# Mutating an antibody Fv against a DUF2384 protein

A helical tryptophan, one residue from the end of the sequence, marked the site on this target, a DUF2384 domain-containing protein from Nocardioidaceae. The site combined hydrophobic helix surfaces with loops and several charged side chains.

Target sequence: MPVNELAELLRPFWSEEKVCRELALAEHELRDLEAHDDILALPTSDPTPVNIYPVEQFERADGRVRVRPALQAVFRELRATDRWTVAIAALRTAAPELDDRTPLDAARDGVAPERLAAYARRLAAEWR

Starting Fv: VH: QVQLVQSGAEVKKPGASVKLSCKASGYNFINYHMHWVRQAPGQSLEWLGWIYPKDGKTQYSQKFQDRVTITRDTSARTSYMELSSLRSGDTAVYFCARSLSFFTPGVFEYWGKGTLVTVSS VL: DIQMTQSPDSLAVSLGERATINCKSSQSLYSSLFKRNSLAWYQQKPGQPPKVLIYWASKRHSGVPDRFSASGSGTDFTLTISSLQAADVAVYYCHQGSFSTSTFGQGTKVEIK

Here is the predicted structure of the unmutated complex.
């Protein structure tokens, strides 16, 4: 499936500039989040790729914006998996073992990060 | 138990429209694509399109895109398929089918029993 | 637009014998995103909706007997019933599907010889 069709399924996105403003990050702090798989960044298909960031990974708590901690657990377990595939898995793919919820829905419902990490490990194993 | 319950048989004249329904139960309706597929007597299966009920986005077969509209009512857990400008070649059984997962967009795990639409003059 | 062609159109096989159905697509079904071939096999009996047997070209769906197996990649795919039973009399369809397109083969009718 072409990347632009995936982007349509996963809207909305923020730019890097928007992420830095909303999360109050310097550029190097955003790079650190990416390096540790603590934020989901999706490279565009342009000849000089830029990153776009699915908005649904973020939550507002006490006037602050952050990456949902339970989704960070998923992103880390799927570090070897293509970033667009991780986005589909975390944001759109419901599973019976999550009571027909996506990992995002489960995160919103307060499911423990360890349970989502365990689910993500099973996905990674199945994909090998 | 996942169930897809479809509306009853329809008899239509050429040029009319038909709107079929598919009521879902036993799973989280908004998190799975719903597909519509038809089968003319003695013929193969023909995909019409899908809807993603969470946001209402649709994708249609190129062959049918000018005549088919797929919708949903999330509170009723029901998808609808409307086919306009009917002709005798539209006589078929029309199925709704739920996808297995987002990773398997072409895998239809649960199917309704189908609705026969007969188009005759 | 992807075309799916099955062979044979019909097949008569003695009980307990092997049935083999071939499916060819007009272009590769390999998805680099999912690292899988997006090919499924369906069984349909008269008066019933189809039932998925196999997806990702070779993965048996839950509850499908292990006498059903499938293989293939790219454009060439095969469904095998290792020991045909009376319950296996049906029409079999191969199918390609993505978020944008979905195409069934013309079907293969399997009968007891």
């Amino acid at each position: 499936m072409p990347v632009n069709e995936l982007a349509e399924l996963l809207r909305p996105f923020w730019s890097e500039e928007k992420v830095c403003r909303e999360l109050a990050l310097a550029e190097h702090e955003l790079r650190d989040l990416e390096a540790h798989d603590d934020i989901l960044a999706l490279p565009t298909s342009d000849p000089t790729p830029v990153n776009i960031y699915p908005v649904e990974q973020f939550e507002r708590a006490d006037g602050r914006v952050r990456v949902r901690p339970a989704l960070q657990a998923v992103f880390r377990e799927l570090r070897a998996t293509d970033r667009w595939t991780v986005a589909i898995a975390a944001l759109r793919t419901a599973a019976p073992e999550l009571d027909d919820r996506t990992p995002l829905d489960a995160a919103r419902d307060g499911v423990a990060p360890e349970r989502l990490a365990a689910y993500a490990r099973r996905l990674a194993a199945e994909w090998r | 138990q996942v169930q897809l319950v479809q509306s009853g048989a329809e008899v239509k004249k050429p040029g009319a429209s038909v709107k079929l329904s598919c009521k879902a139960s036993g799973y989280n309706f908004i998190n799975y694509h719903m597909h519509w597929v038809r089968q003319a007597p003695g013929q193969s299966l023909e995909w019409l399109g899908w809807i993603y009920p969470k946001d209402g986005k649709t994708q249609y077969s190129q062959k049918f895109q000018d005549r088919v509209t797929i919708t949903r009512d999330t509170s009723a857990r029901t998808s609808y398929m409307e086919l306009s400008s009917l002709r005798s070649g539209d006589t078929a059984v029309y199925f709704c089918a739920r996808s297995l997962s987002f990773f398997t967009p072409g895998v239809f795990e649960y199917w309704g029993k189908g609705t026969l639409v007969t188009v005759s003059s | 637009d992807i075309q799916m062609t099955q062979s044979p159109d019909s097949l008569a096989v003695s009980l307990g014998e092997r049935a083999t159905i071939n499916c060819k697509s007009s272009q590769s079904l390999y998805s680099s995103l999912f690292k899988r071939n997006s090919l499924a096999w369906y069984q349909q009996k008269p008066g019933q909706p189809p039932k998925v047997l196999i997806y990702w070209a070779s993965k048996r769906h839950s509850g499908v007997p292990d006498r059903f197996s499938a293989s293939g990649s790219g454009t060439d795919f095969t469904l095998t019933i290792s020991s045909l039973q009376a319950a296996d009399v049906a029409v079999y369809y191969c199918h390609q599907g993505s978020f944008s397109t979905s195409t069934f083969g013309q079907g293969t009718k399997v009968e007891i010889k």

Every structure here was modelled, and every outcome was a prediction drawn from a computed score rather than a measurement. Binder residues carry VH or VL and are numbered sequentially along each chain; all other residues are the target's.

In the starting model, VH F102 and VH F103 of CDR-H3 covered a largely hydrophobic patch that included target L9, I88, A89, T93 and W127. CDR-H1 met the loop bearing target A94 and D100, while CDR-L1 lay against target L6, W84, T85 and I88. Each round mutated the best design so far, called the incumbent.

## Round 1: VH Y52→F + VH K54→H + VL F34→H

This variant scored below the starting design. VH Y52 in CDR-H2 had rested against target R92, VH K54 had formed a salt bridge with D105, and VL F34 in CDR-L1 had touched I88. Histidine is usually uncharged and is more polar than phenylalanine, so it may have replaced neither the charge nor the hydrophobic surface. The variant could not be placed reliably, leaving that idea untested.

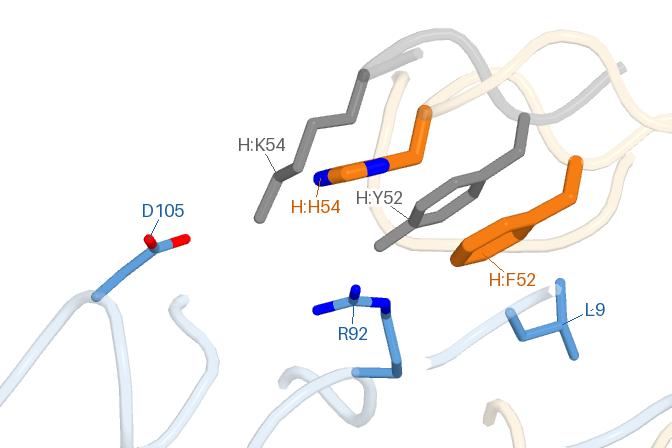
VH Y52→F and VH K54→H are shown with target L9, R92 and D105, with old side chains gray, new ones orange and target residues blue. Here and below, any dashes link polar atoms that lie close in one sampled model; the text counts only contacts that most of the models share.

## Round 2: VH G26→N + VH N28→D

These CDR-H1 mutations were predicted to be deleterious together. VH G26 had made no stable target contact, whereas VH N28 had lain against target D100. No dependable pose emerged, but an aspartate beside D100 could have caused repulsion, and losing glycine could have restricted the loop's backbone.

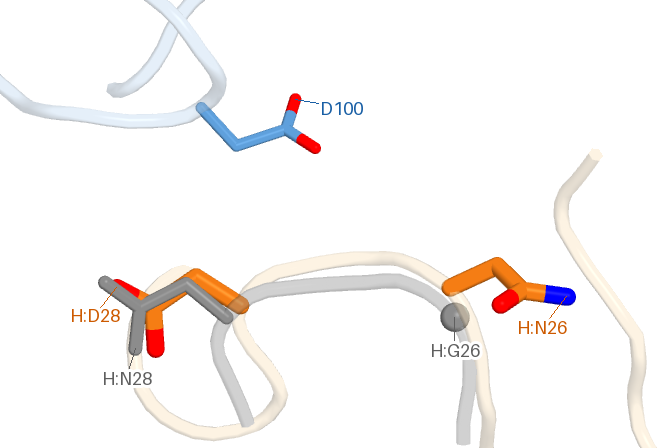
VH N28→D and VH G26→N appear with target D100.

## Round 3: VH Y52→W + VH F102→W + VL L33→F

By the score, the variant was inferior to the starting design. VH Y52 had contacted target R92, and VH F102 had sat among L9, I88, R92 and T93. VL L33 had touched target L6 and W84 and made a backbone hydrogen bond to T85. All three replacements were bulkier, which suggested crowding, although the modelled complex was too uncertain to show it.

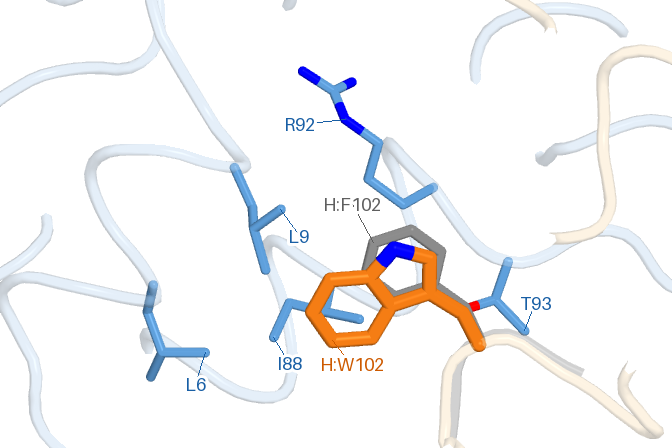
VH F102→W is shown with target L6, L9, I88, R92 and T93.

## Round 4: VH Y52→L + VH F103→V + VL L33→K + VL S100→R

The combination scored below the starting design, which remained the incumbent. VH F103 had spanned target T85, I88, A89, T93 and W127, and VL S100 in CDR-L3 had grazed E5. Valine may have been too short for that patch, and lysine put a charge where VL L33 had met hydrophobic side chains. The VH Y52 ring beside target R92 was also removed. With no trustworthy pose, these possibilities could not be separated.

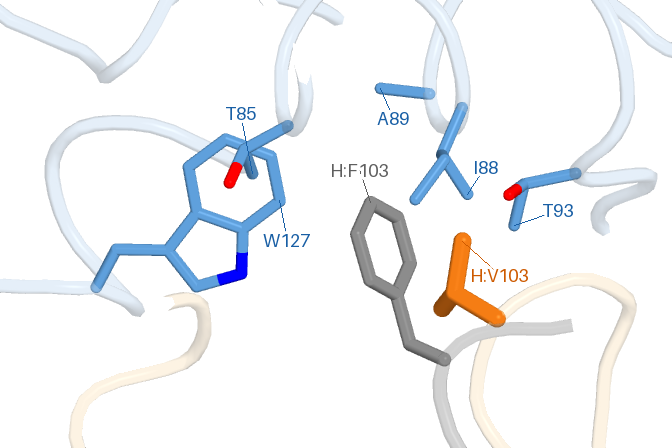
VH F103→V is laid onto the earlier design's pose beside target T85, I88, A89, T93 and W127.

## Round 5: VH L100→R + VH E109→D + VL R36→K

This set was predicted to be beneficial and became the incumbent. VH L100 in CDR-H3 had lacked a steady partner, but arginine there formed a salt bridge with target E126. VL R36 in CDR-L1 had only brushed target W127, whereas lysine packed against it and hydrogen-bonded to its backbone. Neither acid at VH 109 engaged the target.

Nearby, VL Y55 gained a hydrogen bond to target E126 and VL W56 settled against E126 and W127, while VH N31 lost its hydrogen bond to D105. Fuller engagement of the target's last helix probably outweighed that loss, though no single mutation could be credited.

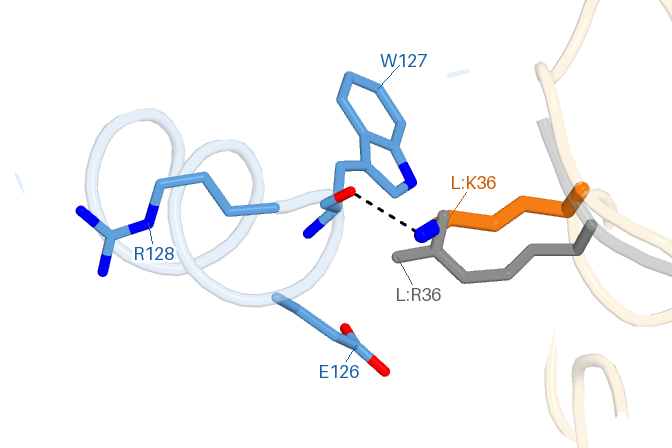
VL R36→K appears with target E126, W127 and R128.

## Round 6: VH T104→L + VL T101→S

The pair scored above the incumbent and was carried forward. Neither position, in CDR-H3 and CDR-L3 respectively, held a stable target contact before or after. The contacts did not explain the gain.

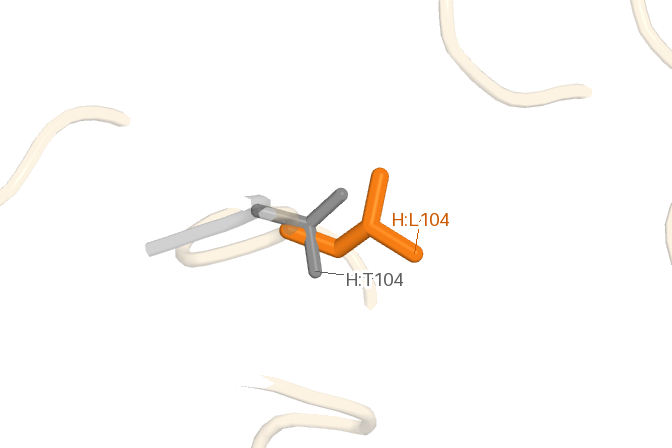
VH T104→L is shown with no target residue near enough to draw.

## Round 7: VH S101→N + VH F103→L + VL G97→Y

This variant scored far below the incumbent and was dropped. VH N101 packed against target T93, which the serine had scarcely reached. However, VH L103 kept none of the phenylalanine's contacts with target T85, I88, A89, T93 and W127, and VL W56 stopped packing against E126. VL position 97 in CDR-L3 had no steady contact in either form.

The uncovered hydrophobic patch was a plausible cause. Leucine itself was not necessarily responsible, since either accompanying mutation could have displaced CDR-H3.

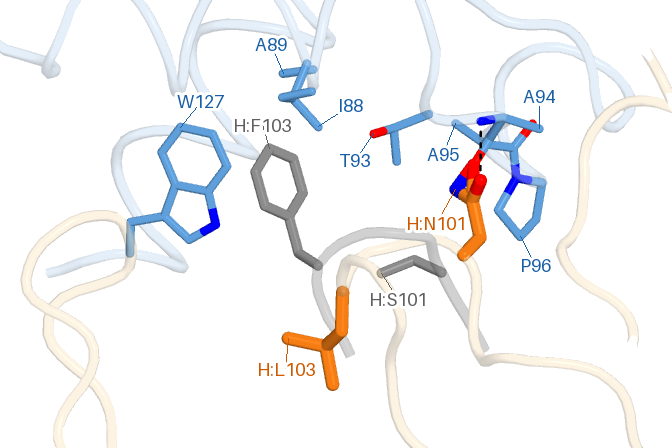
VH F103→L and VH S101→N are shown with target residues including I88, A89, T93 and W127.

## Round 8: VH Y27→Q + VH F102→Y + VL W56→R

The prediction for this trio was strongly deleterious. VH position 27 in CDR-H1 only skimmed target D100 with either residue. VH Y102 retained the phenylalanine's contacts with target L9, I88 and T93 and added R92. In CDR-L2, VL R56 exchanged the tryptophan's packing against target E126 and W127 for a salt bridge to E126.

That glutamate already paired with VH R100, so another positive charge may have been poor compensation for a broad aromatic face. Burying the new tyrosine hydroxyl could also have been costly.

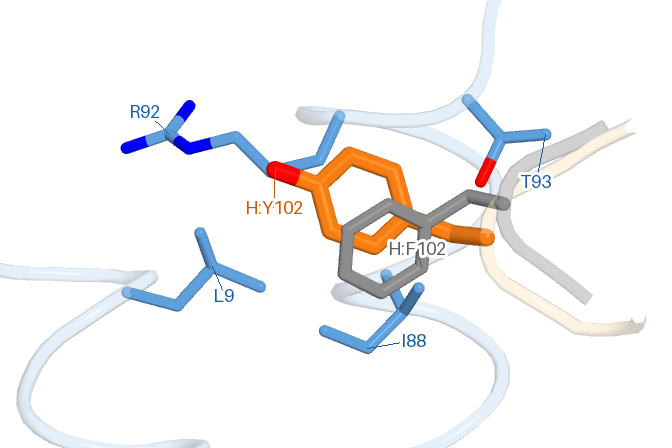
VH F102→Y appears among target L9, I88, R92 and T93.

## Round 9: VH N28→Q + VH R100→V

The double mutant was far inferior by the score, and the round 6 design stayed in place. VH N28 had packed against target D100 and made a backbone hydrogen bond to it, while VH R100 had paired with E126. Valine could not supply that salt bridge, and the longer glutamine might have disturbed CDR-H1. No reliable pose was available to check either inference.

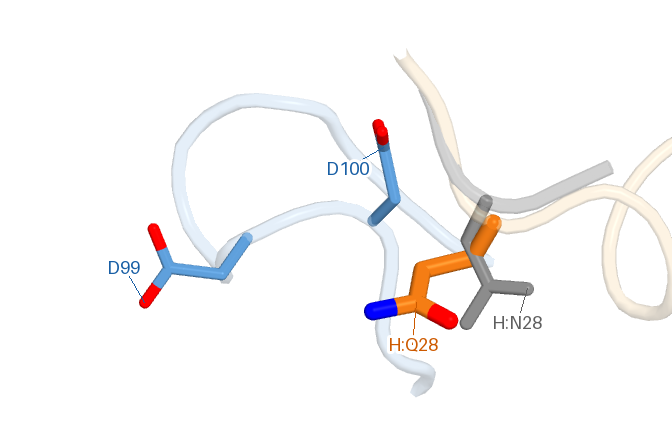
VH N28→Q is shown beside target D99 and D100.

## Round 10: VH I30→T + VH K54→G + VH F103→L + VH G106→F

Superior by the score, this variant became the incumbent. VH L103 touched target I88, A89, T93 and W127, keeping the phenylalanine's partners except T85. VH K54 had by now only a marginal contact with target D105, so glycine probably sacrificed little. VH positions 30 and 106 had no steady target contact before or after.

CDR-H3 contacts also shifted. VH R100 gained packing against target T93 and VH S101 a backbone hydrogen bond to it, while VH F102 left I88 and T93. VL W56 replaced VL Y55 as a hydrogen-bond partner of target E126. The contrast with round 7 suggested that leucine's fit at VH 103 depended on the surrounding residues.

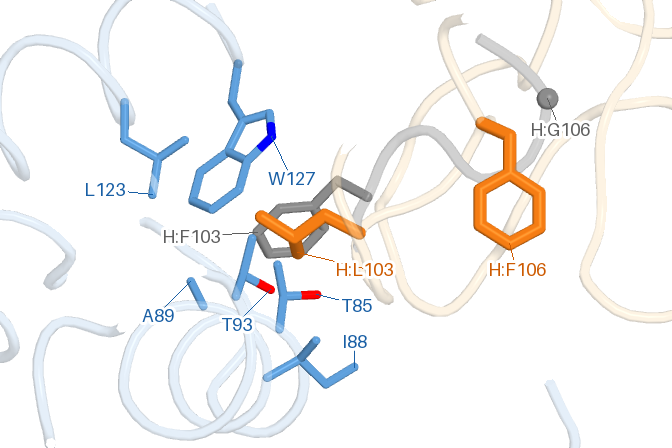
VH F103→L and VH G106→F appear with target T85, I88, A89, T93, L123 and W127.

## Round 11: VH G54→K + VH L103→F + VH D109→E + VL K36→R

Restoring these four starting residues was predicted to be deleterious. VH F103 reached target T93 and W127 but not I88 or A89. VL R36 lost the lysine's packing against target W127 and its hydrogen bonds to the backbone of W127 and R128. VH K54 hardly reached target D105, and VH 109 still had no steady contact.

The hydrogen bond to target E126 passed back from VL W56 to VL Y55, and VL F99 gained contact with L9. Those gains apparently did not offset the losses at the hydrophobic patch and the chain's end.

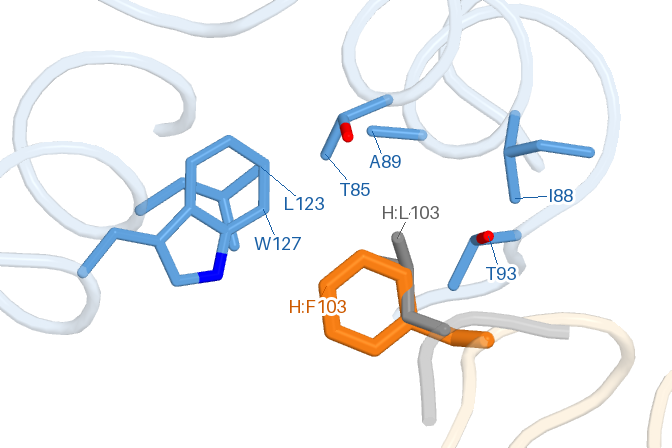
VH L103→F is shown with target T85, I88, A89, T93, L123 and W127.

## Round 12: VH S99→L + VH F108→L

The pair scored far below the incumbent. Neither original residue had steadily touched the target, and the variant's placement was uncertain, so contacts offered no explanation. Both positions lay near the base of CDR-H3 and may have supported its shape.

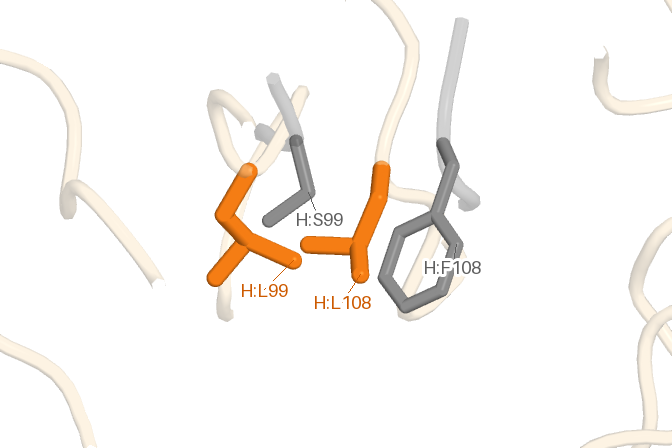
VH S99→L and VH F108→L appear with no target residue in drawing range.

## Round 13: VH R100→L + VL K36→R

This double reversion was predicted to be strongly deleterious, leaving the round 10 design as incumbent. VH R100 had touched target T93 and paired with E126, while VL K36 had engaged W127 and R128. Leucine removed a complementary charge, and arginine, though positive, may have had an unsuitable shape for the lysine's backbone hydrogen bonds. The variant gave no credible pose, but this reading agreed with rounds 5, 9 and 11.

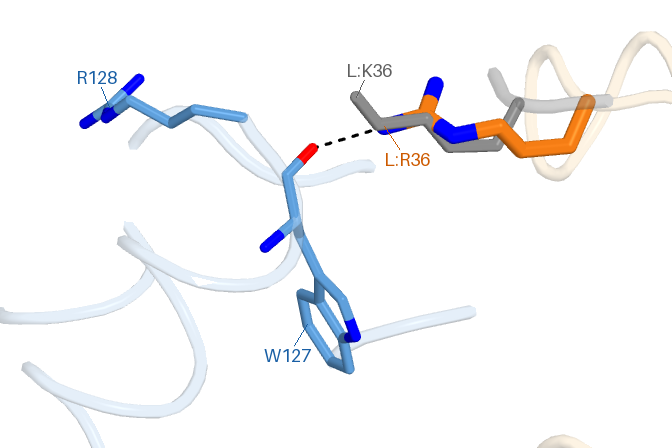
VL K36→R is shown beside target W127 and R128.

## Round 14: VH N31→K + VL F34→Y

The variant scored above the incumbent and replaced it. VH K31 in CDR-H1 kept the contact with target A94 and traded a hydrogen bond to the D100 backbone for a salt bridge with D105. VL Y34 rested against target T85 and W127, where phenylalanine had touched T85 and I88.

Elsewhere, VH L103 gained target L123, VL L33 lost L6, and VL K36 lost its hydrogen bond to the W127 backbone. The new charge pair, the added packing against the last helix, or both may have produced the improvement.

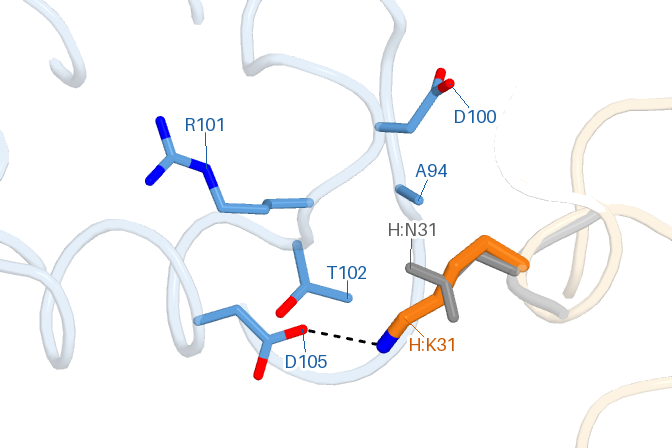
VH N31→K appears with target A94, D100, R101, T102 and D105.

## The accumulated mutations

The round 14 design was the best overall and scored far above the start. It carried VH I30→T + N31→K + K54→G + L100→R + F103→L + T104→L + G106→F + E109→D, together with VL F34→Y + R36→K + T101→S, and its interface was modelled with confidence.

Final Fv: VH: QVQLVQSGAEVKKPGASVKLSCKASGYNFTKYHMHWVRQAPGQSLEWLGWIYPGDGKTQYSQKFQDRVTITRDTSARTSYMELSSLRSGDTAVYFCARSRSFLLPFVFDYWGKGTLVTVSS VL: DIQMTQSPDSLAVSLGERATINCKSSQSLYSSLYKKNSLAWYQQKPGQPPKVLIYWASKRHSGVPDRFSASGSGTDFTLTISSLQAADVAVYYCHQGSFSSSTFGQGTKVEIK

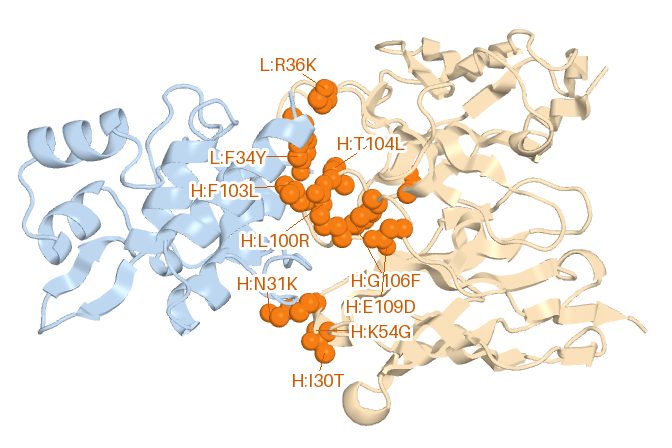
The whole final complex shows the target in pale blue and the binder in pale orange, with side chains that differ from the start as orange spheres.

## What the predictions favored

Mutations always came in groups, so preferences at single positions remained inferences. On the hydrophobic patch, the predictions favored leucine at VH 103 against target I88, A89, T93, L123 and W127, and phenylalanine at VH 102 against L9 and R92. VL L33 and VL Y34 flanked them at target T85.

At the target's C-terminal end, they favored positive charge combined with aromatic packing. Arginine at VH 100 paired with target E126, which VL Y55, VL W56 and VL K59 also contacted, and lysine at VL 36 reached W127 and the R128 backbone. In CDR-H1, neutral polar VH N28 and VH Y32 suited target D100, and lysine at VH 31 suited D105.

The predictions disfavored sets that put an acid at VH 28, a hydrophobic residue at VH 100, valine at VH 103, a positive charge at VL 33 or VL 56, or arginine at VL 36. The same held for sets that enlarged VH F102 or replaced VH S99 and VH F108, even though the latter two had no steady contact with the target.